Side-chain swaps in a minibinder against a Pectinatus DUF2292 protein

The binder covers a surface where a helix of the target, a DUF2292 domain-containing protein from Pectinatus, lies beside a strand. The helix presents both hydrophobic and charged side chains, and the strand offers backbone groups for hydrogen bonding. The 72-residue starting minibinder sets its second helix against the target's helix and pairs its fourth strand with the target's strand. All structures and outcomes here are computed, and none has been measured in an experiment.

Target sequence: MVNGKNAAALSKINSSAMKIIKKLLREVFHGEITLIVQNSCLIQVERNEKIRLADIAKYDQYAAKAALIDYAPVCRKIQQEFSDLEYGNIVVIIKSGRVVQVERTEKHRFQGFTGMDGEGI

Starting binder sequence: MLILEIPKENAELLEKFLKEKGIRQIGSENGIKIYEVPEELLDETLDAIFRSFEEMDKKGKIDRNFKFRFPN

Computed backbone of the complex, before any changes:
Amino acid sequence: MVNGKNAAALSKINSSAMKIIKKLLREVFHGEITLIVQNSCLIQVERNEKIRLADIAKYDQYAAKAALIDYAPVCRKIQQEFSDLEYGNIVVIIKSGRVVQVERTEKHRFQGFTGMDGEGI
Amino acid sequence: MLILEIPKENAELLEKFLKEKGIRQIGSENGIKIYEVPEELLDETLDAIFRSFEEMDKKGKIDRNFKFRFPN
């Protein structure tokens, strides 16, 4: 089977959104970056700091070292996770200035799964 | 244009910057202020937002939530 179409099946994060993501990666010490995706489009970037893991790992103790981290691999991972995501989100979890996890959630509709929406199919 | 939603306390620390750059407030609701940010001002606006976090830290307040929306 020939898939001669352009790269329409793989989407790219727009430049403004990537600027926001890169700034967050460099500046966030503890927290989450949430990318919200609808119709294969990035519609929202959020910074959430409700995660307070420990007072011991204070922001000021790490800030100077965070400036030296190369975030290009994380950016490539984020772009990779976005490229074929139609609906859902990507959550980048940061602890002590380091990305410890990149989570991807896909929203899918399941026939016969009625516990969540009661609307039916 | 980008839509910035930021808590009122952070927005108050940003008011001088936002006024100087002509960044317009387009809404306010439930402790959140909403601004329309031109893309060419994005880098400077992000810098200002993170400077406001440093100011809040000095006051013992740690509210670093914000979001950017991308209008279709």
């Amino acid at each position: 089977m020939v898939n001669g179409k352009n790269a329409a099946a793989l989407s790219k994060i727009n430049s403004s959104a990537m600027k926001i993501i890169k700034k967050l990666l460099r500046e966030v010490f503890h927290g989450e970056i949430t990318l919200i995706v609808q119709n294969s489009c990035l519609i929202q970037v959020e910074r959430n700091e409700k995660i307070r893991l420990a007072d011991i790992a204070k922001y000021d103790q790490y800030a100077a070292k965070a400036a030296l981290i190369d975030y290009a691999p994380v950016c490539r991972k984020i772009q990779q996770e976005f490229s074929d995501l139609e609906y859902g989100n990507i959550v980048v979890i940061i602890k002590s200035g380091r990305v410890v996890q990149v989570e991807r959630t896909e929203k899918h509709r399941f026939q016969g799964f009625t516990g969540m929406d009661g609307e039916g199919i | 244009m980008l839509i910035l939603e930021i808590p009122k306390e952070n927005a108050e620390l940003l008011e001088k910057f936002l006024k100087e750059k002509g960044i317009r407030q387009i809404g306010s609701e439930n402790g959140i202020k909403i601004y329309e940010v031109p893309e060419e001002l994005l880098d400077e606006t992000l810098d200002a937002i993170f400077r406001s976090f440093e100011e809040m830290d000095k006051k013992g307040k740690i509210d670093r939530n914000f979001k950017f929306r991308f209008p279709n």

Each design makes swaps in the running best, initially the starting binder, and is compared with it.

1. What does K67Y do, given that this lysine on the binder's fourth strand lies against the target's Q44 and forms a salt bridge with E46? The design ranks far lower, and the swap is dropped. Tyrosine touches both residues but cannot make the salt bridge, and the binder's F70 loses contact with the target's S16. A flexible, positive side chain probably suits this polar spot better than a ring.

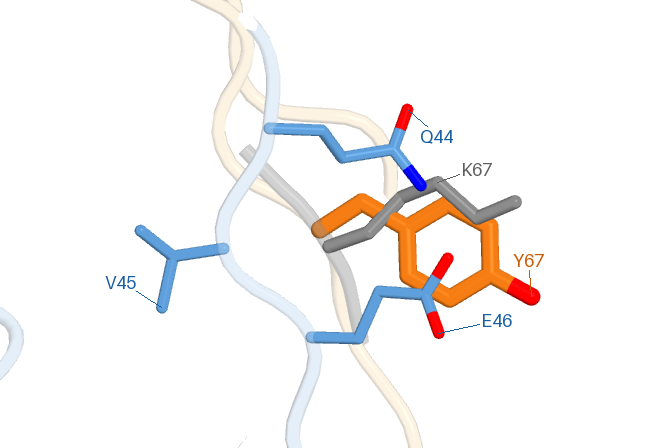
K67Y is shown with the old side chain in gray, the new one in orange, and the target's Q44, V45 and E46 in blue. Dashes in these pictures mark polar contacts in a single prediction; the description keeps to bonds found in a majority of the models.

2. Next along the binder's strand, F68 rests on the target's I20 and shares a backbone hydrogen bond with V45. How does F68M fare? It is predicted to bind worse and is set aside. Methionine keeps both contacts, while the binder's L2 leaves the target's S16 and the binder's E54 nears the target's like-charged E27. The ring may fill the space beside I20 better.

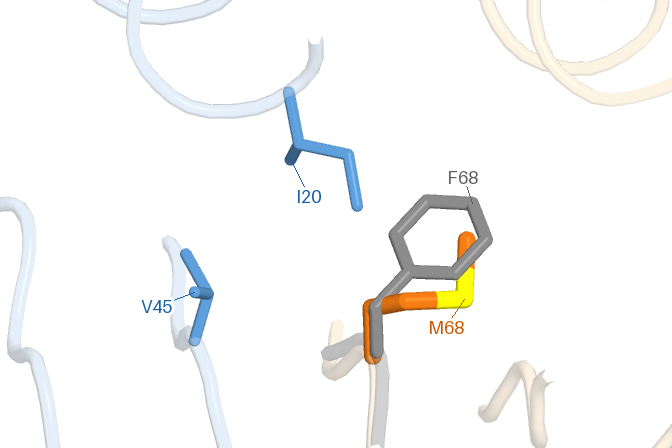
F68M is shown with the target's I20 and V45.

3. On the same strand, the binder's F66 contacts the target's L24 and R47 and pairs with the backbone of R47. What comes of F66M? This design ranks higher and becomes the running best. Methionine retains the interactions with R47 but no longer touches L24. The binder's F53 also loses the target's R47, and its L2 and F70 lose the target's S16. These losses do not explain the gain.

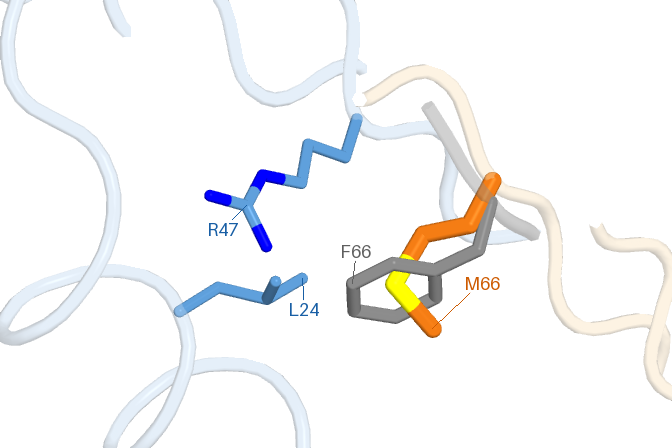
F66M is shown with the target's L24 and R47.

4. F50, on the binder's second helix, lies across the target's K23, L24 and E27, while the binder's loop residue I62 touches the target's I51. What happens with F50A+I62G? Predicted binding improves, and both swaps are carried forward. Alanine only grazes K23 and E27, and glycine makes a backbone hydrogen bond with I51. The binder's F53 and M66 now reach the target's R47 and L24, respectively. Glycine may free the loop to pair with the target, and alanine may make room for its neighbors, but neither swap is tested alone.

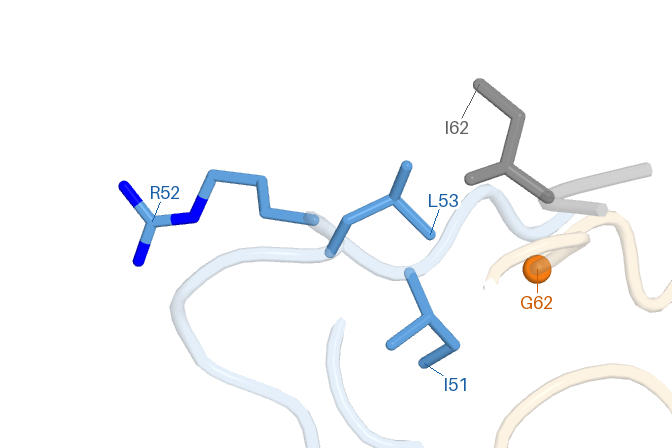
I62G is shown with the target's I51, R52 and L53.

5. How does D47S compare, when this aspartate on the binder's second helix forms a salt bridge with the target's K23? The rank is about the same, and the running best keeps its aspartate. Serine makes only marginal contact with K23. The bridge seems to add little, perhaps because water competes well for both charges.

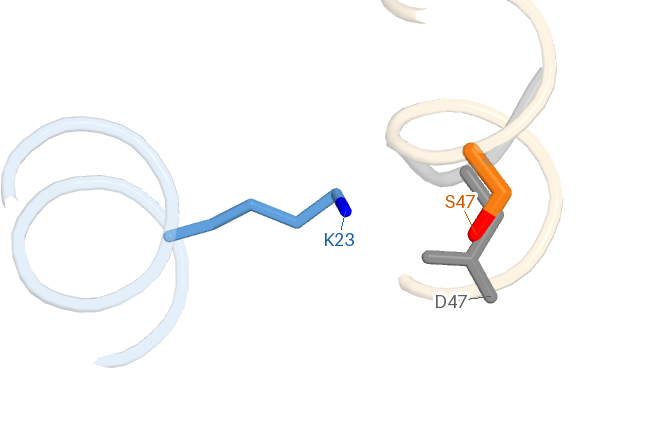
D47S is shown with the target's K23.

6. In the binder's loop, N65 hydrogen-bonds to the backbone of the target's E49, and in its strand F68 meets the target's I20 and V45. Where does N65Q+F68I land? It ranks far below the running best and is discarded. The longer glutamine loses the hydrogen bond and merely brushes the target's R47 and N48. Isoleucine keeps the contacts of F68, but the binder's second helix loses packing against the target's S16 and K19. The missing bond, the branched side chain or both could be responsible.

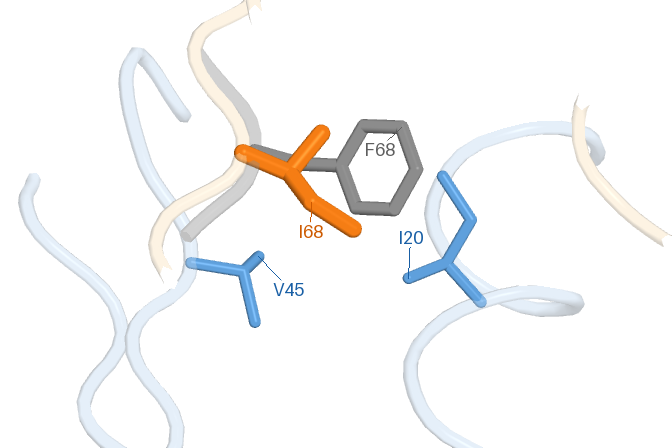
F68I is shown with the target's I20 and V45.

7. The binder's helix residue L42 sits against the target's S16, K19 and I20. Its K67 now touches the target's Q44 and E46 without a salt bridge. What is the effect of L42F+K67R? The pair is predicted to bind far worse, so neither swap stays. Arginine forms a salt bridge with E46, and the binder's L2 and E39 gain contacts on the target's helix. However, packing against K19 is lost, as is the contact between the binder's M66 and the target's L24. The larger side chains may shift the fit, though their effects cannot be separated.

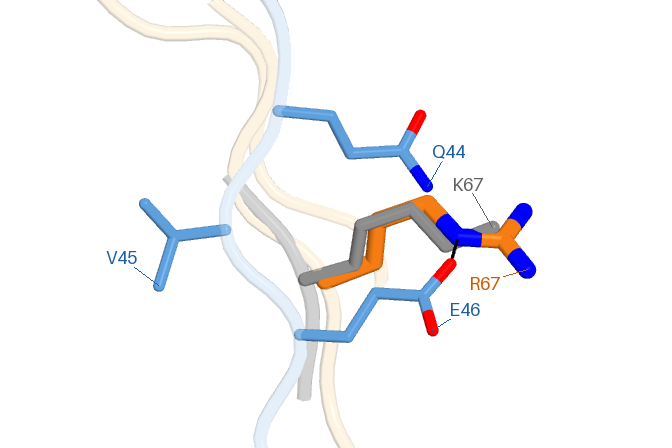
K67R is shown with the target's Q44, V45 and E46.

8. The binder's loop residue R64 contacts the target's R47, E49 and I51, and its backbone hydrogen-bonds to R47 and E49. Its positive charge lies near that of R47. What does R64Y bring? The design ranks lower, and arginine stays. Tyrosine removes the like-charge pairing and reaches the target's Y59, but the hydrogen bond to R47 disappears, along with the packing of the binder's M66 on R47. Those losses may outweigh the new contact.

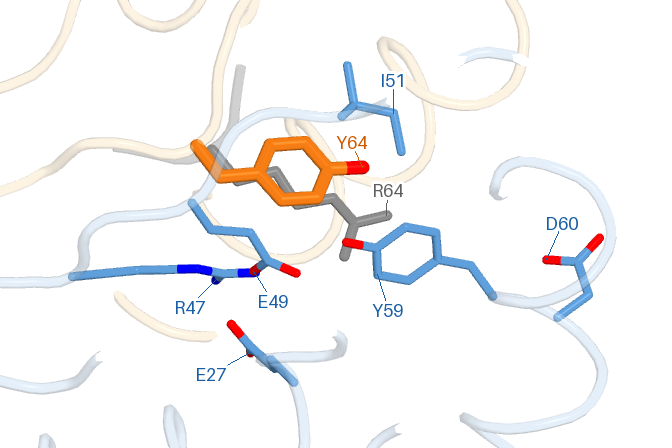
R64Y is shown with the target's E27, R47, E49, I51, Y59 and D60.

9. With the binder's A50 scarcely reaching the target's K23 and E27, and its K67 resting on the target's Q44 and E46, how does A50E+K67F do? Predicted binding is far worse, and the running best stands. Glutamate forms a salt bridge with the target's R47 but also sits against the negative E27, and the binder's R64 loses its hydrogen bond to R47. Phenylalanine touches the same residues as lysine did. Repulsion near E27 and the lost positive charge near E46 are both plausible causes.

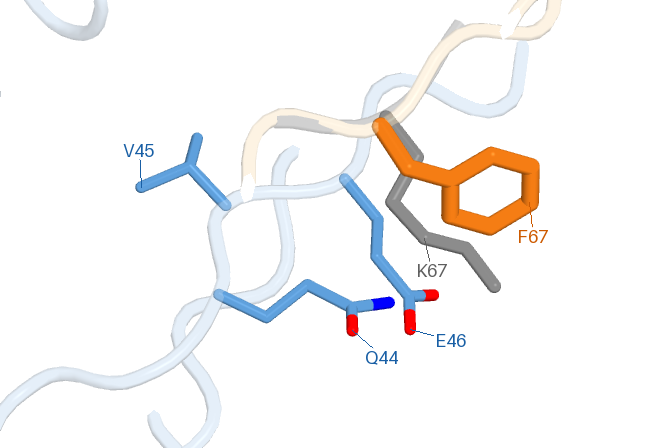
K67F is shown with the target's Q44, V45 and E46.

10. What about K67F alone, again replacing the lysine that lies on the target's Q44 and E46? It too ranks far lower and is dropped. The ring keeps both contacts and nothing changes elsewhere, so the contacts alone do not explain the fall. Together with K67Y, it suggests that an uncharged aromatic suits this polar, acidic site poorly. Since K67F is enough to cause a large drop, the effect of A50E remains unknown.

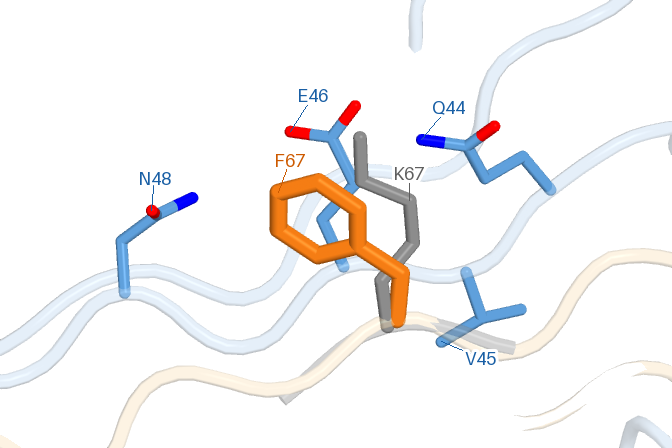
K67F is shown with the target's Q44, V45, E46 and N48.

11. D43, on the binder's second helix, touches the target's K19 and forms a salt bridge with it. What follows from D43E? Predicted binding is essentially unchanged, and the swap is not adopted. Glutamate preserves both interactions, while the binder's E39 gains a hydrogen bond to the target's S16 and the binder's D57 loses the target's I56. The flexible lysine can probably accommodate an acid of either length.

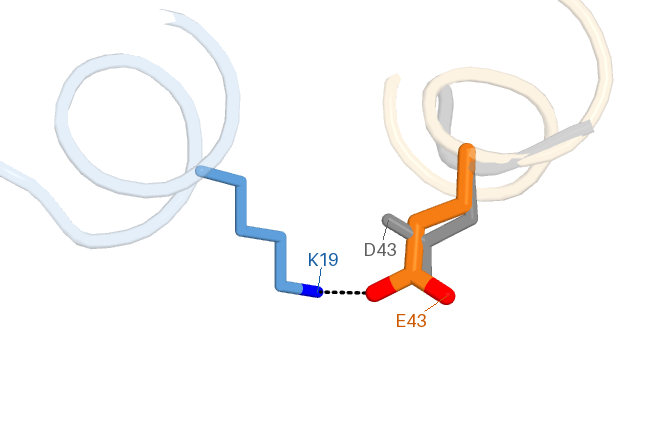
D43E is shown with the target's K19.

12. Where does R69T rank, given that this arginine on the binder's fourth strand leans on the target's Q44? It comes out about level with the running best, which is retained. Threonine trades the packing for a hydrogen bond to Q44. It is also well suited to strands, so the exchange may be an even one.

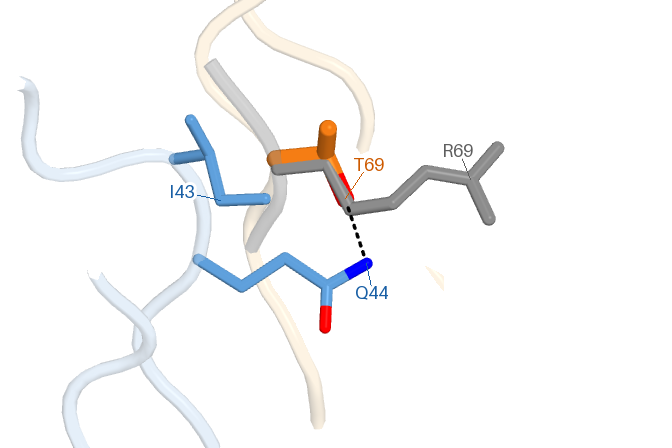
R69T is shown with the target's I43 and Q44.

13. Toward the end of the binder's second helix, D57 touches the target's I56. How does D57L turn out? It is predicted to bind better and becomes the running best. Leucine nestles against the target's I51, I56 and Y59, a hydrophobic patch that likely prefers it to a charged aspartate. Nearby, the binder's E54 hydrogen-bonds to the target's Y59, its D63 forms a salt bridge with the target's K50, and its R64 hydrogen-bonds to the backbone of the target's E27.

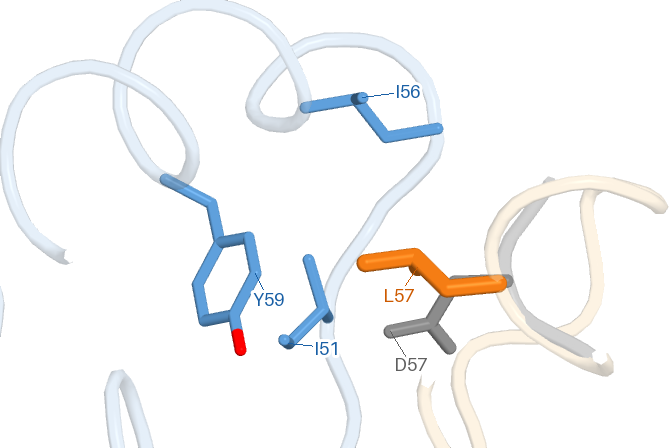
D57L is shown with the target's I51, I56 and Y59.

14. The binder's strand residue M66 lies against the target's L24 and R47 and pairs with the backbone of R47. What does M66E do? The design ranks far lower, so methionine remains. Glutamate keeps the backbone bond and gains a salt bridge with R47, but the packing on L24 and R47 is gone. The binder's F53 and E54 also lose the target's R47 and Y59, respectively. A charge pair seems a poor substitute for nonpolar packing here.

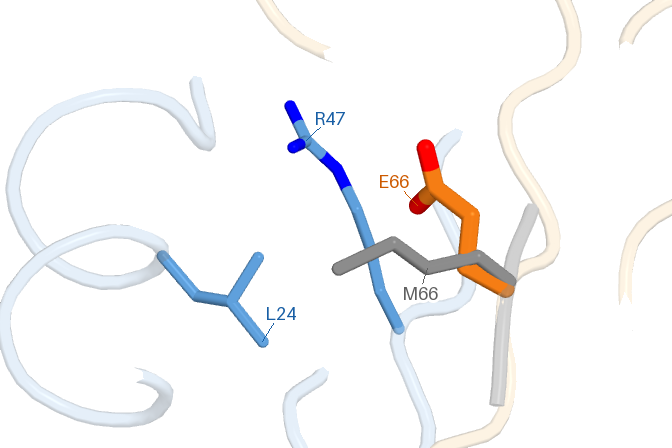
M66E is shown with the target's L24 and R47.

15. L2, on the binder's first strand, lightly touches the target's S16 and I20. F70, on its fourth, sits among the target's A17, I20 and L42 through V45, and pairs with the backbone of I43. What results from L2R+F70Y? It is predicted to bind far worse and is not kept. The binder cannot be placed reliably on the target, so there are no new contacts to interpret. Both swaps add polarity near the hydrophobic I20, and either or both might matter.

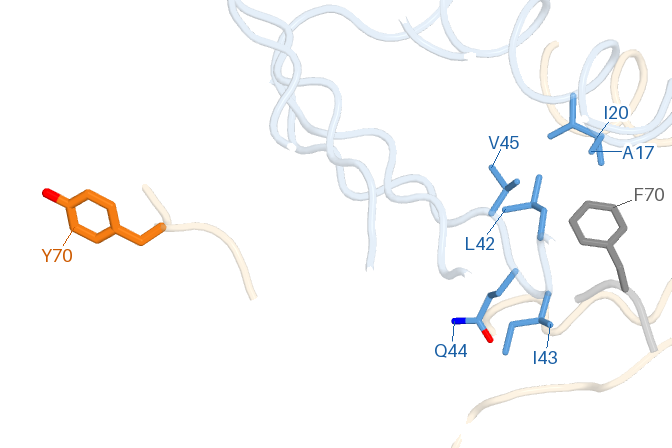
F70Y is shown with the variant laid onto the earlier design's pose, beside the target's A17, I20, L42, I43, Q44 and V45.

16. And how does F70Y fare alone, replacing the ring that sits between the target's helix and strand? Its rank is about the same, and the running best keeps phenylalanine. Tyrosine still contacts the target's A17 and I43 and retains the backbone pairing. It gives up the other packing but hydrogen-bonds to the target's N14, S16 and the backbone of A17, which may compensate. The previous drop therefore points to L2R, alone or in combination with F70Y.

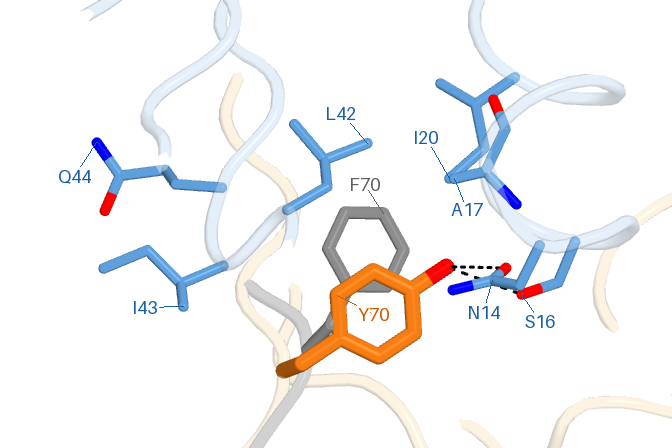
F70Y is shown with the target's N14, S16, A17, I20, L42, I43 and Q44.

The overall best is design 13, which carries F50A+D57L+I62G+F66M. It ranks far higher than the starting binder, and its interface is predicted with confidence.

Final binder sequence: MLILEIPKENAELLEKFLKEKGIRQIGSENGIKIYEVPEELLDETLDAIARSFEEMLKKGKGDRNMKFRFPN

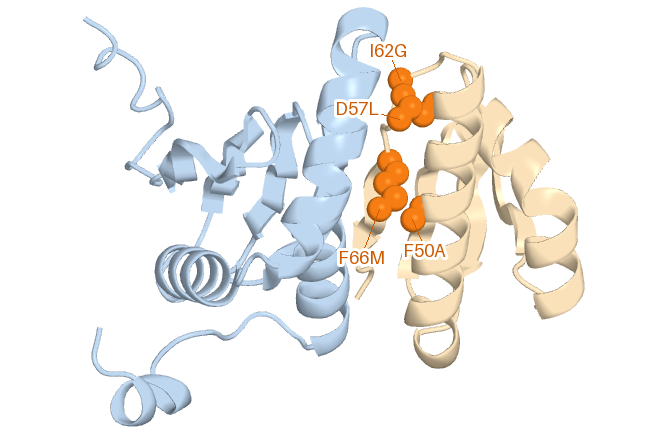
The final complex is shown with the target in pale blue, the binder in pale orange, and the side chains that differ from the start as orange spheres.

The predictions favor a binder that pairs its backbone with the target's strand and the loop beyond it, through binder positions 62, 64, 66, 68 and 70. Alongside this pairing, they favor methionine at 66 against the target's L24 and R47, phenylalanine at 68 against I20, and phenylalanine or tyrosine at 70 near A17. Lysine is preferred at 67, facing the target's Q44 and E46. The best binder loop keeps R64 and N65 and has glycine at 62, a swap favored together with alanine at 50.

On the binder's second helix, the predictions favor leucine at 57 for the target's I51, I56 and Y59, while the retained leucines at 42 and 46 cover the target's I20. Binder position 43 accepts either acid opposite the target's K19, and positions 47 and 69 tolerate small polar side chains. The predictions argue against aromatics at binder position 67, glutamate at 66, tyrosine at 64 and methionine at 68. They also disfavor N65Q+F68I, L42F+K67R and, by inference, arginine at 2. A new salt bridge alone is no reason to expect better binding to this target, especially when nonpolar packing is lost with it.